Q: The target is small ribosomal subunit protein eS6 from Halobacterium salinarum.

Target sequence: MATFQVAVADPESGRTYQFEVDGQDANRFIGREIGAAVDGGAVGLDGYTVEITGGSDDAGRPMREDVDGSDLMEVLLEGGAGFNPDEDGERKRVTVRGKEVSEAVAQLNVAIDEHGEEPVAELLGADGDDE

Starting binder: SLRLMVTFIDKNGQLSARIFRAEEDELLERLVVRKVDGGYKIGLEGQEPSSVFVPGTVYLRIVRNGETTRRTIEVKEDTSPEEIRQKIVDAIRQ

Modelled complex:
Amino acid sequence: MATFQVAVADPESGRTYQFEVDGQDANRFIGREIGAAVDGGAVGLDGYTVEITGGSDDAGRPMREDVDGSDLMEVLLEGGAGFNPDEDGERKRVTVRGKEVSEAVAQLNVAIDEHGEEPVAELLGADGDDE
Amino acid sequence: SLRLMVTFIDKNGQLSARIFRAEEDELLERLVVRKVDGGYKIGLEGQEPSSVFVPGTVYLRIVRNGETTRRTIEVKEDTSPEEIRQKIVDAIRQ
Repeated sequence: MATFQVAVADPESGRTYQFEVDGQDANRFIGREIGAAVDGGAVGLDGYTVEITGGSDDAGRPMREDVDGSDLMEVLLEGGAGFNPDEDGERKRVTVRGKEVSEAVAQLNVAIDEHGEEPVAELLGADGDDE
Repeated sequence: SLRLMVTFIDKNGQLSARIFRAEEDELLERLVVRKVDGGYKIGLEGQEPSSVFVPGTVYLRIVRNGETTRRTIEVKEDTSPEEIRQKIVDAIRQ
């Protein structure tokens, strides 16, 4: 059974929110790839749509959009996720995870794609009236 | 089943939430709050929750059969974990 920490970025407000999900909610992400839209109900944002932008496994190995599947792959990088070169033309072998979400993923990064009717603060309970 | 969302400030100062989806009886039986260094953890019995929330306002959102119940819990530095758990249980039962 999958468990994810999901970081939800809201481009309109510039804020980020953290969610811990498991079970049926986590399963909505399984098999989806970086770039895919997922129903925001999986993170309690009823009426929203979120887009998967990245993630990492519990050892910190990043998912990469340019790597197919969900398994680890050793890649030779010139830059981007997993490697900042110190010198021009420098490359490094790094282990990364494919773009498909699996139970091996620990952290997911998503961005709100379509907003629902209720503001995020009200759905979280932080900015609404009680009742 | 119902959905319980617990919203809090974590030890990094971020607004965070933990979402539970379970049958009411399962949630009432298995919900656990523990005191830890720097705050509290919340989860289900047998889980290893990763998030720590600090004293402050905790928000509850419960969705059951399309109806939403919202409650707040004020957590002080010396509030017991059982008091927090009981307030959540009370909110679930209405």

A: All the structures and binding changes that follow are computed predictions, not measurements.

Q: The first trial is R3H/R61N. Binder R3 forms a salt bridge with target D46, while R61 pairs with target E118, hydrogen-bonds to the E122 backbone and rests on L123. What is the expected affinity change?

A: A decrease. The variant has no reliable placement, so its contacts are unknown, but removing two positive charges from acidic partners is a plausible cause. The start remains the running best.

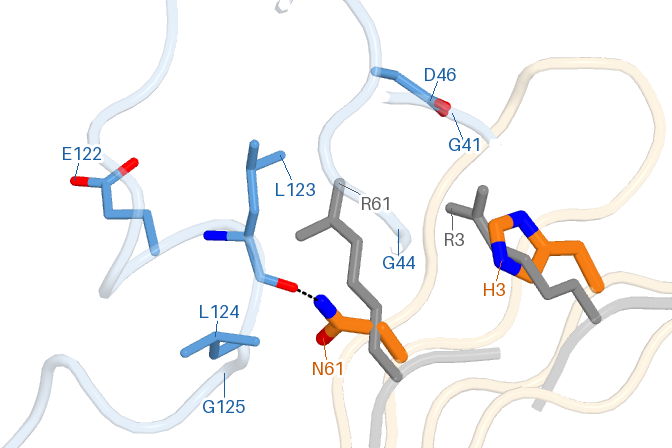
R3H/R61N near target D46, E122 and L123, with old side chains gray, new ones orange and target residues blue. Throughout, dashed lines are the polar contacts of just the one model drawn; the discussion ignores those that don't recur across predictions.

Q: Binder M5 touches target L124, R21 meets target Q24 and pairs with D25, and Y59 covers target G125 and A126. How does M5L/R21Y/Y59W affect recognition?

A: Predicted recognition suffers, and no dependable complex emerges. Tyrosine cannot keep the salt bridge, but any of the three mutations could be responsible.

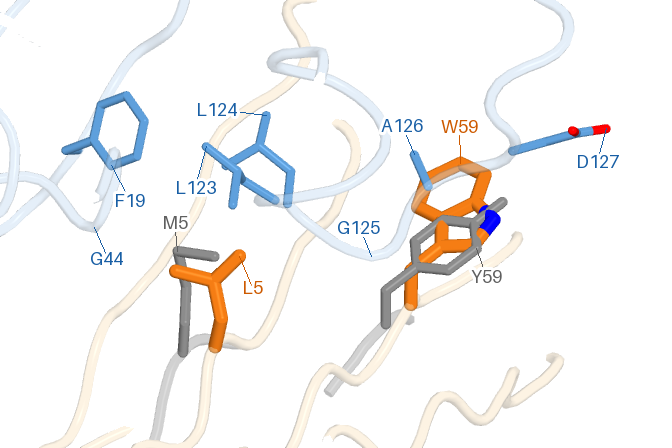
M5L and Y59W beside target L124, G125 and A126.

Q: Is Y59I, replacing that ring over target G125 and A126, harmful or helpful to the complex?

A: Neither; it is modelled as roughly neutral and is not kept. Isoleucine covers the same residues, suggesting the ring is dispensable.

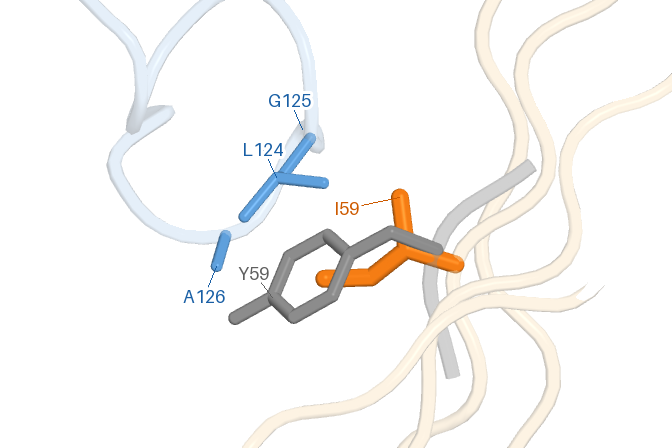
Y59I beside target L124, G125 and A126.

Q: Binder S16 touches target Q18, while I19 lies against target F19 and V43 and shares backbone hydrogen bonding with E20. Is binding lost with S16D/I19R?

A: Yes, predicted binding declines sharply, and the docking is uncertain. Arginine may suit that hydrophobic patch poorly, though the aspartate could also contribute.

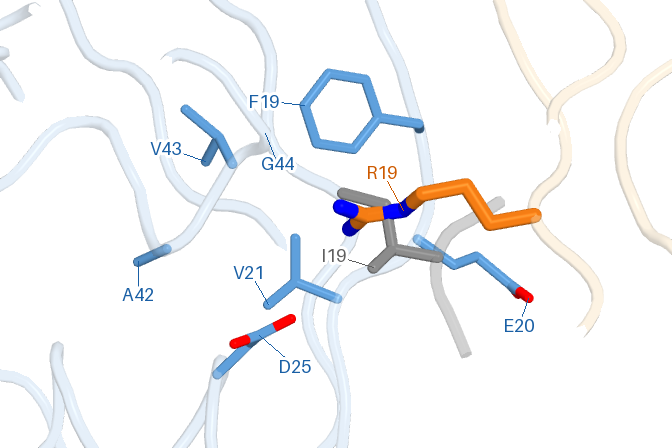
I19R near target F19, V21 and V43.

Q: What affinity change is expected from Y59W alone, enlarging the ring on target G125 and A126?

A: None to speak of, so tyrosine stays. Tryptophan keeps both contacts and hydrogen-bonds to the target A126 backbone, but binder L15 loses its hold on target Y17 and Q18, perhaps offsetting that gain.

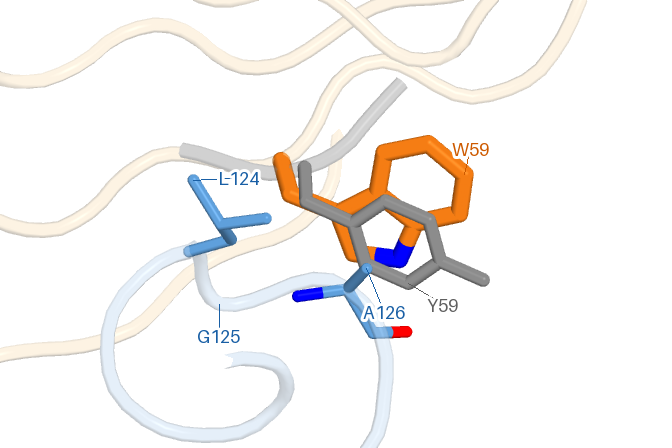
Y59W beside target G125 and A126.

Q: How does M5L alone, replacing the methionine against target L124, affect recognition?

A: Recognition is predicted to suffer. Leucine still touches target L124, so the contacts don't explain the drop; flexible, unbranched methionine may simply fit better. This mutation could account for some of the loss with M5L/R21Y/Y59W.

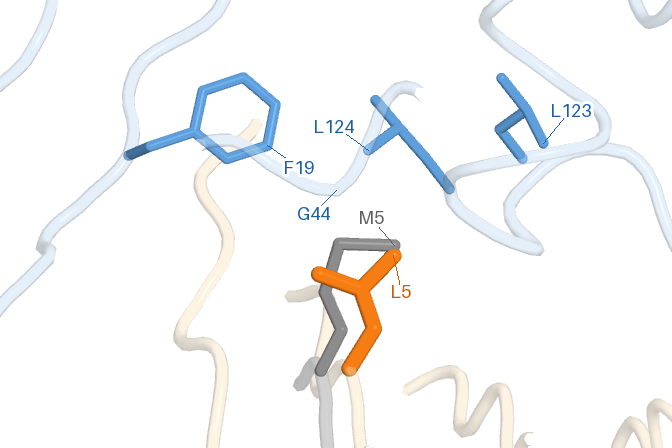
M5L near target F19, G44 and L124.

Q: Binder A22 and V63 sit in strands and V52 in a loop, none in lasting contact with the target. Is A22L/V52P/V63T harmful or helpful?

A: Very harmful in the prediction, which finds no convincing bound arrangement. These mutations may disturb the binder's own shape, for instance through proline restricting the loop.

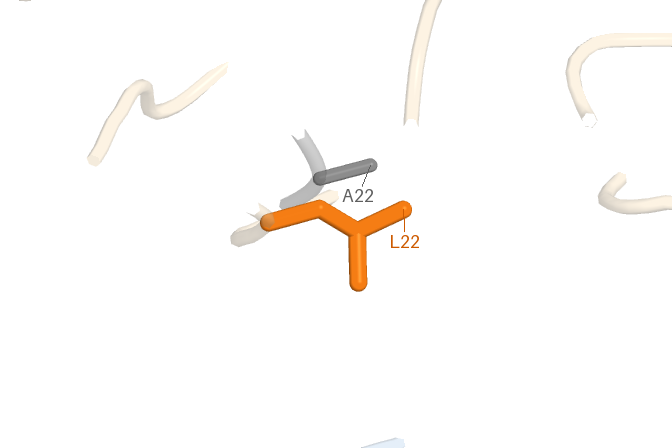
A22L, with no target residue close enough to draw.

Q: Binder S50, in a loop, hydrogen-bonds to target Q5. Is binding lost with S50R?

A: No, predicted binding improves, and this becomes the running best. Arginine gives up that bond but forms a salt bridge with target D58, while its backbone bonds to target E20. Its length and charge probably let it use an acidic partner beyond serine's reach.

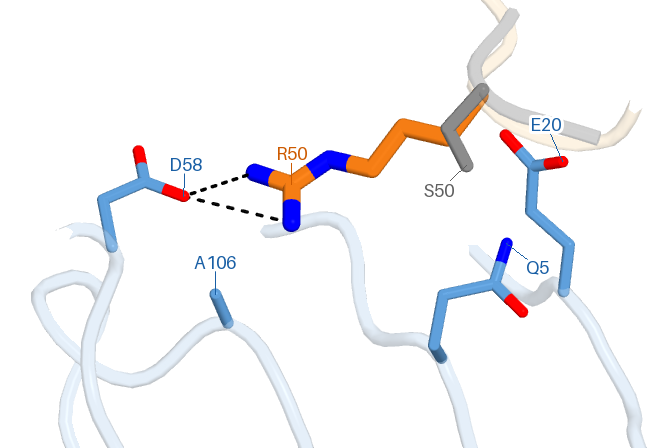
S50R among target Q5, E20, D58 and A106.

Q: Binder A17 pairs with the backbone of target Q18 and E20 and touches F19. Binder I19 meets target E20, V21 and V43, and Y59 covers target G125 and A126. What is the expected affinity change for A17S/I19L/Y59L?

A: A decrease, so the set is dropped. The backbone pairing survives, but binder L59 misses target G125, and binder T7 and L15 stop packing against target L124. Looser packing there may be the cost, with no single mutation clearly to blame.

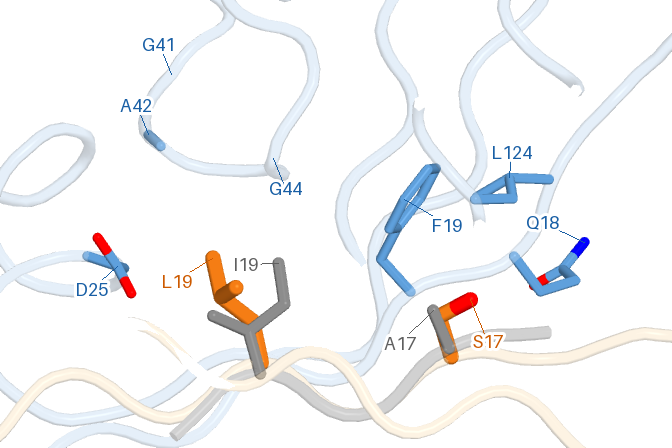
A17S and I19L near target Q18, F19 and D25.

Q: Binder T7 touches target L124 and bonds to its backbone, S16 meets target Q18, and R21 meets target Q24 and D25. What does T7Y/S16N/R21K do to recognition?

A: Predicted recognition suffers badly, leaving no trustworthy contacts to read. Tyrosine might crowd the space threonine occupies, but its effect is not isolated.

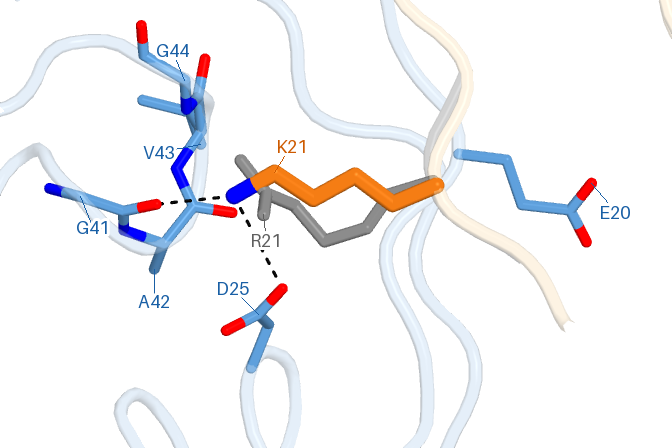
R21K near target E20, D25 and G41, with the old binder laid onto the new pose.

Q: Binder Q14 only grazes target Q18, and A17 sits against target F19 in the paired strand. Is Q14T/A17H harmful or helpful?

A: Roughly neutral as modelled, and neither is kept. Threonine contacts target Q18, and histidine keeps the pairing while reaching target L124. Binder T7 and L15 let go of that leucine, so gains and losses may cancel.

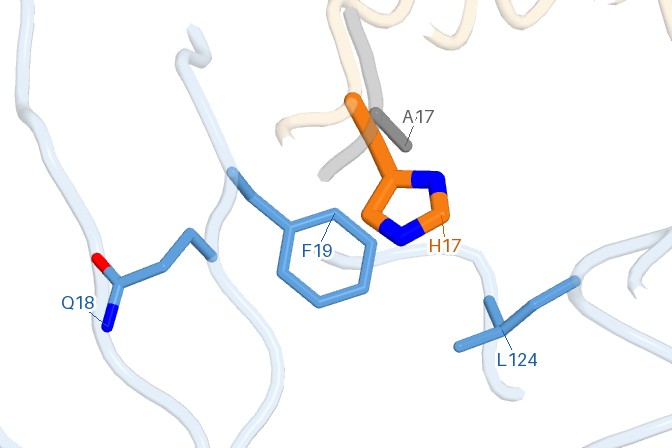
A17H beside target Q18, F19 and L124.

Q: Binder R61 pairs with target E118 and leans on L123. Is binding lost with R61F?

A: Yes, computed binding declines. Phenylalanine contacts target L123 and L124 but cannot form the salt bridge, and some packing elsewhere disappears. The ring apparently does not make up for the charge.

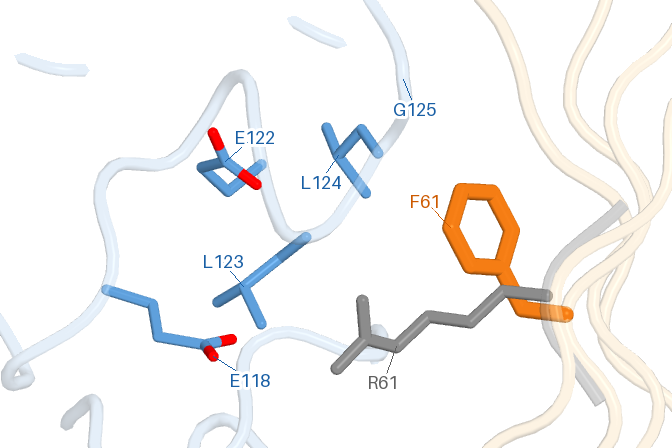
R61F near target E118, L123 and L124.

Q: Binder S16 and A17 lie along target Q18 to E20, and R50 pairs with target D58. What affinity change is expected for S16M/A17S/R50S?

A: A decrease. Methionine adds contact with target F19 and binder S17 keeps the strand pairing, but S50 trades target D58 for Q5, and packing on target L124 thins. Undoing S50R probably contributes.

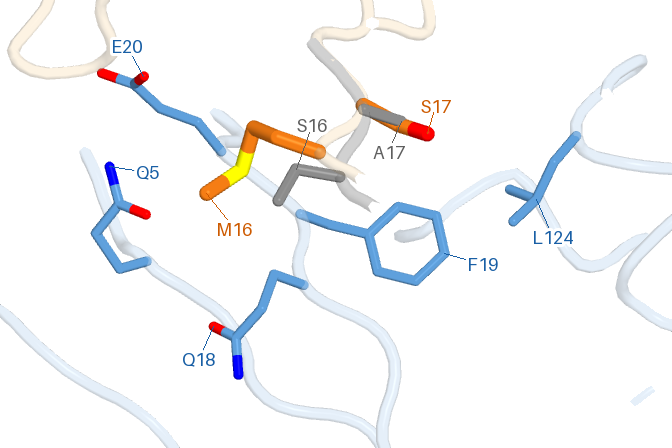
S16M and A17S beside target Q18, F19 and E20.

Q: Binder A17 faces target F19, R50 reaches target D58, and T72 has no regular partner. How does A17D/R50F/T72R affect recognition?

A: Predicted recognition falls steeply, and the binder's position is unreliable. Placing a charge against a hydrophobic ring and removing a salt bridge are both plausible causes.

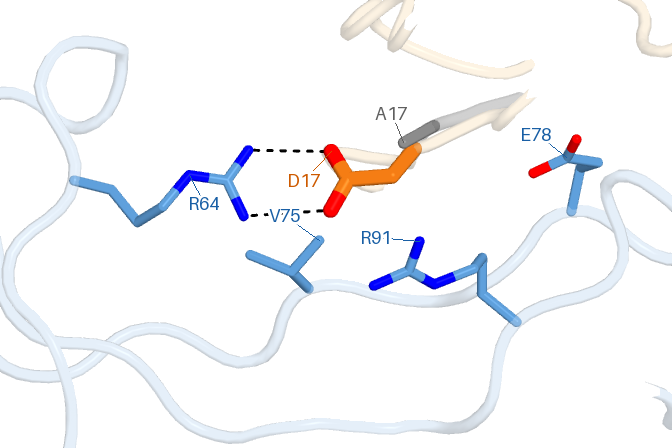
A17D near target R64, V75, E78 and R91, with the old binder laid onto the new pose.

Q: Binder Q14 brushes target Q18, and S16 rests against it. Is Q14S/S16Y harmful or helpful?

A: It is predicted to be very harmful, with no settled binding mode. Tyrosine may be too bulky beside the paired strands, although Q14S cannot be ruled out.

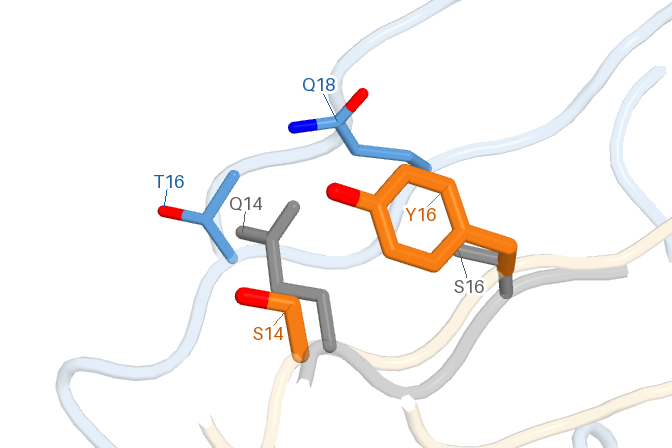
Q14S/S16Y near target T16 and Q18.

Q: Binder L15 touches target Y17, L124 and A126, and Y59 covers target G125 and A126. Is binding lost with L15Q/Y59I?

A: No, a gain is predicted, and both join S50R in the running best. Glutamine retains only target L124, while isoleucine keeps both partners. Binder R50 gains a hydrogen bond to the target's backbone at T3, and binder R21 gains one at G41, though R61 loses its salt bridge. Y59I alone is neutral in the starting binder, which hints at L15Q or the combination, but the contacts offer no clear reason.

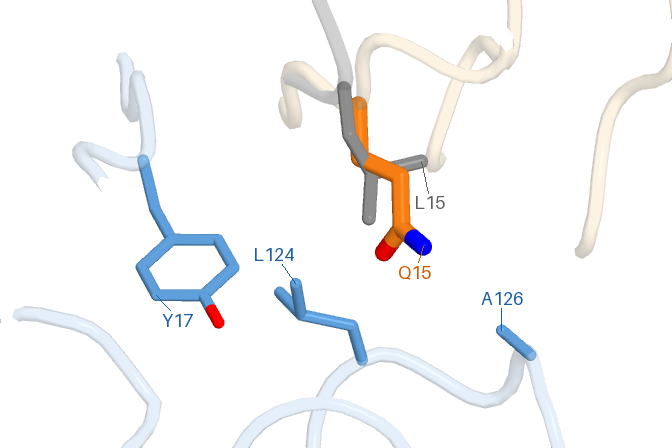
L15Q near target Y17, L124 and A126.

Q: Binder I19 pairs with target E20 and touches F19, V21 and V43. Binder Q47 hydrogen-bonds to target D22, and K87, in a helix, has no persistent target contact. What is the expected affinity change for I19L/Q47N/K87L?

A: An increase, and all three are kept. Leucine holds the backbone pairing and exchanges target F19 for D25, asparagine keeps the bond to target D22, and binder L87 still has no partner. Leucine may fit better here, but it makes the same contacts in the unfavorable A17S/I19L/Y59L, so the credit belongs to the set.

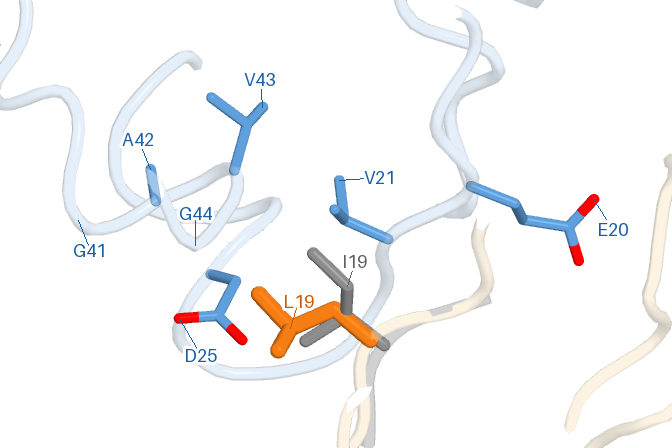
I19L among target E20, V21, D25 and V43.

Q: Which design is best overall?

A: The one carrying L15Q/I19L/Q47N/S50R/Y59I/K87L. It is predicted to bind far better than the start, with a confidently modelled interface.

Final binder: SLRLMVTFIDKNGQQSARLFRAEEDELLERLVVRKVDGGYKIGLEGNEPRSVFVPGTVILRIVRNGETTRRTIEVKEDTSPEEIRQLIVDAIRQ

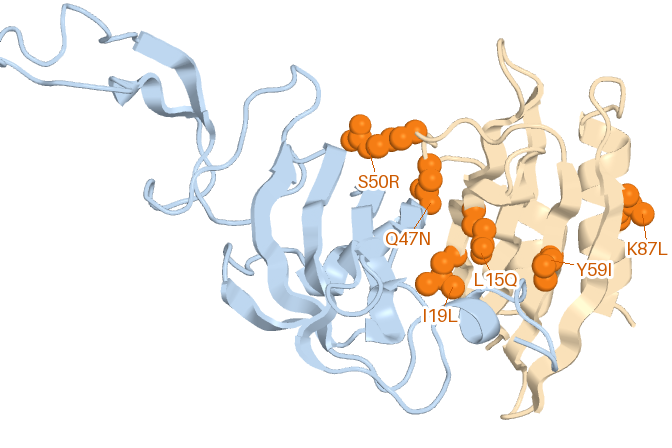
The final complex, with the target pale blue, the binder pale orange and side chains that differ from the start as orange spheres.

Q: What does this target want from a binder?

A: The predictions favor a strand that pairs with the backbone of target Q18 and E20 through binder positions 17 and 19. Alanine suits 17, against target F19, and histidine appears tolerated. Position 19 suits leucine or isoleucine against target V21 and V43.

Nearby, target L124 to A126 offers a packing surface. Methionine is preferred over leucine at binder position 5, threonine at 7 supplies a hydrogen bond to the target backbone, and 59 accepts isoleucine, tyrosine or tryptophan.

Around this core, the predictions favor arginines facing acidic residues: binder R3 with target D46, R18 with target E20 and D22, R21 with target D25, R50 with target D58, and R61 with target E118. Single mutations support the last two most directly.

They disfavor removing the arginines tested and, on the weaker evidence of combined mutations, putting charge at binder 17 or 19 or large rings at 7 or 16. Mutations away from the interface also call for care, probably because the fold must hold all these groups in place.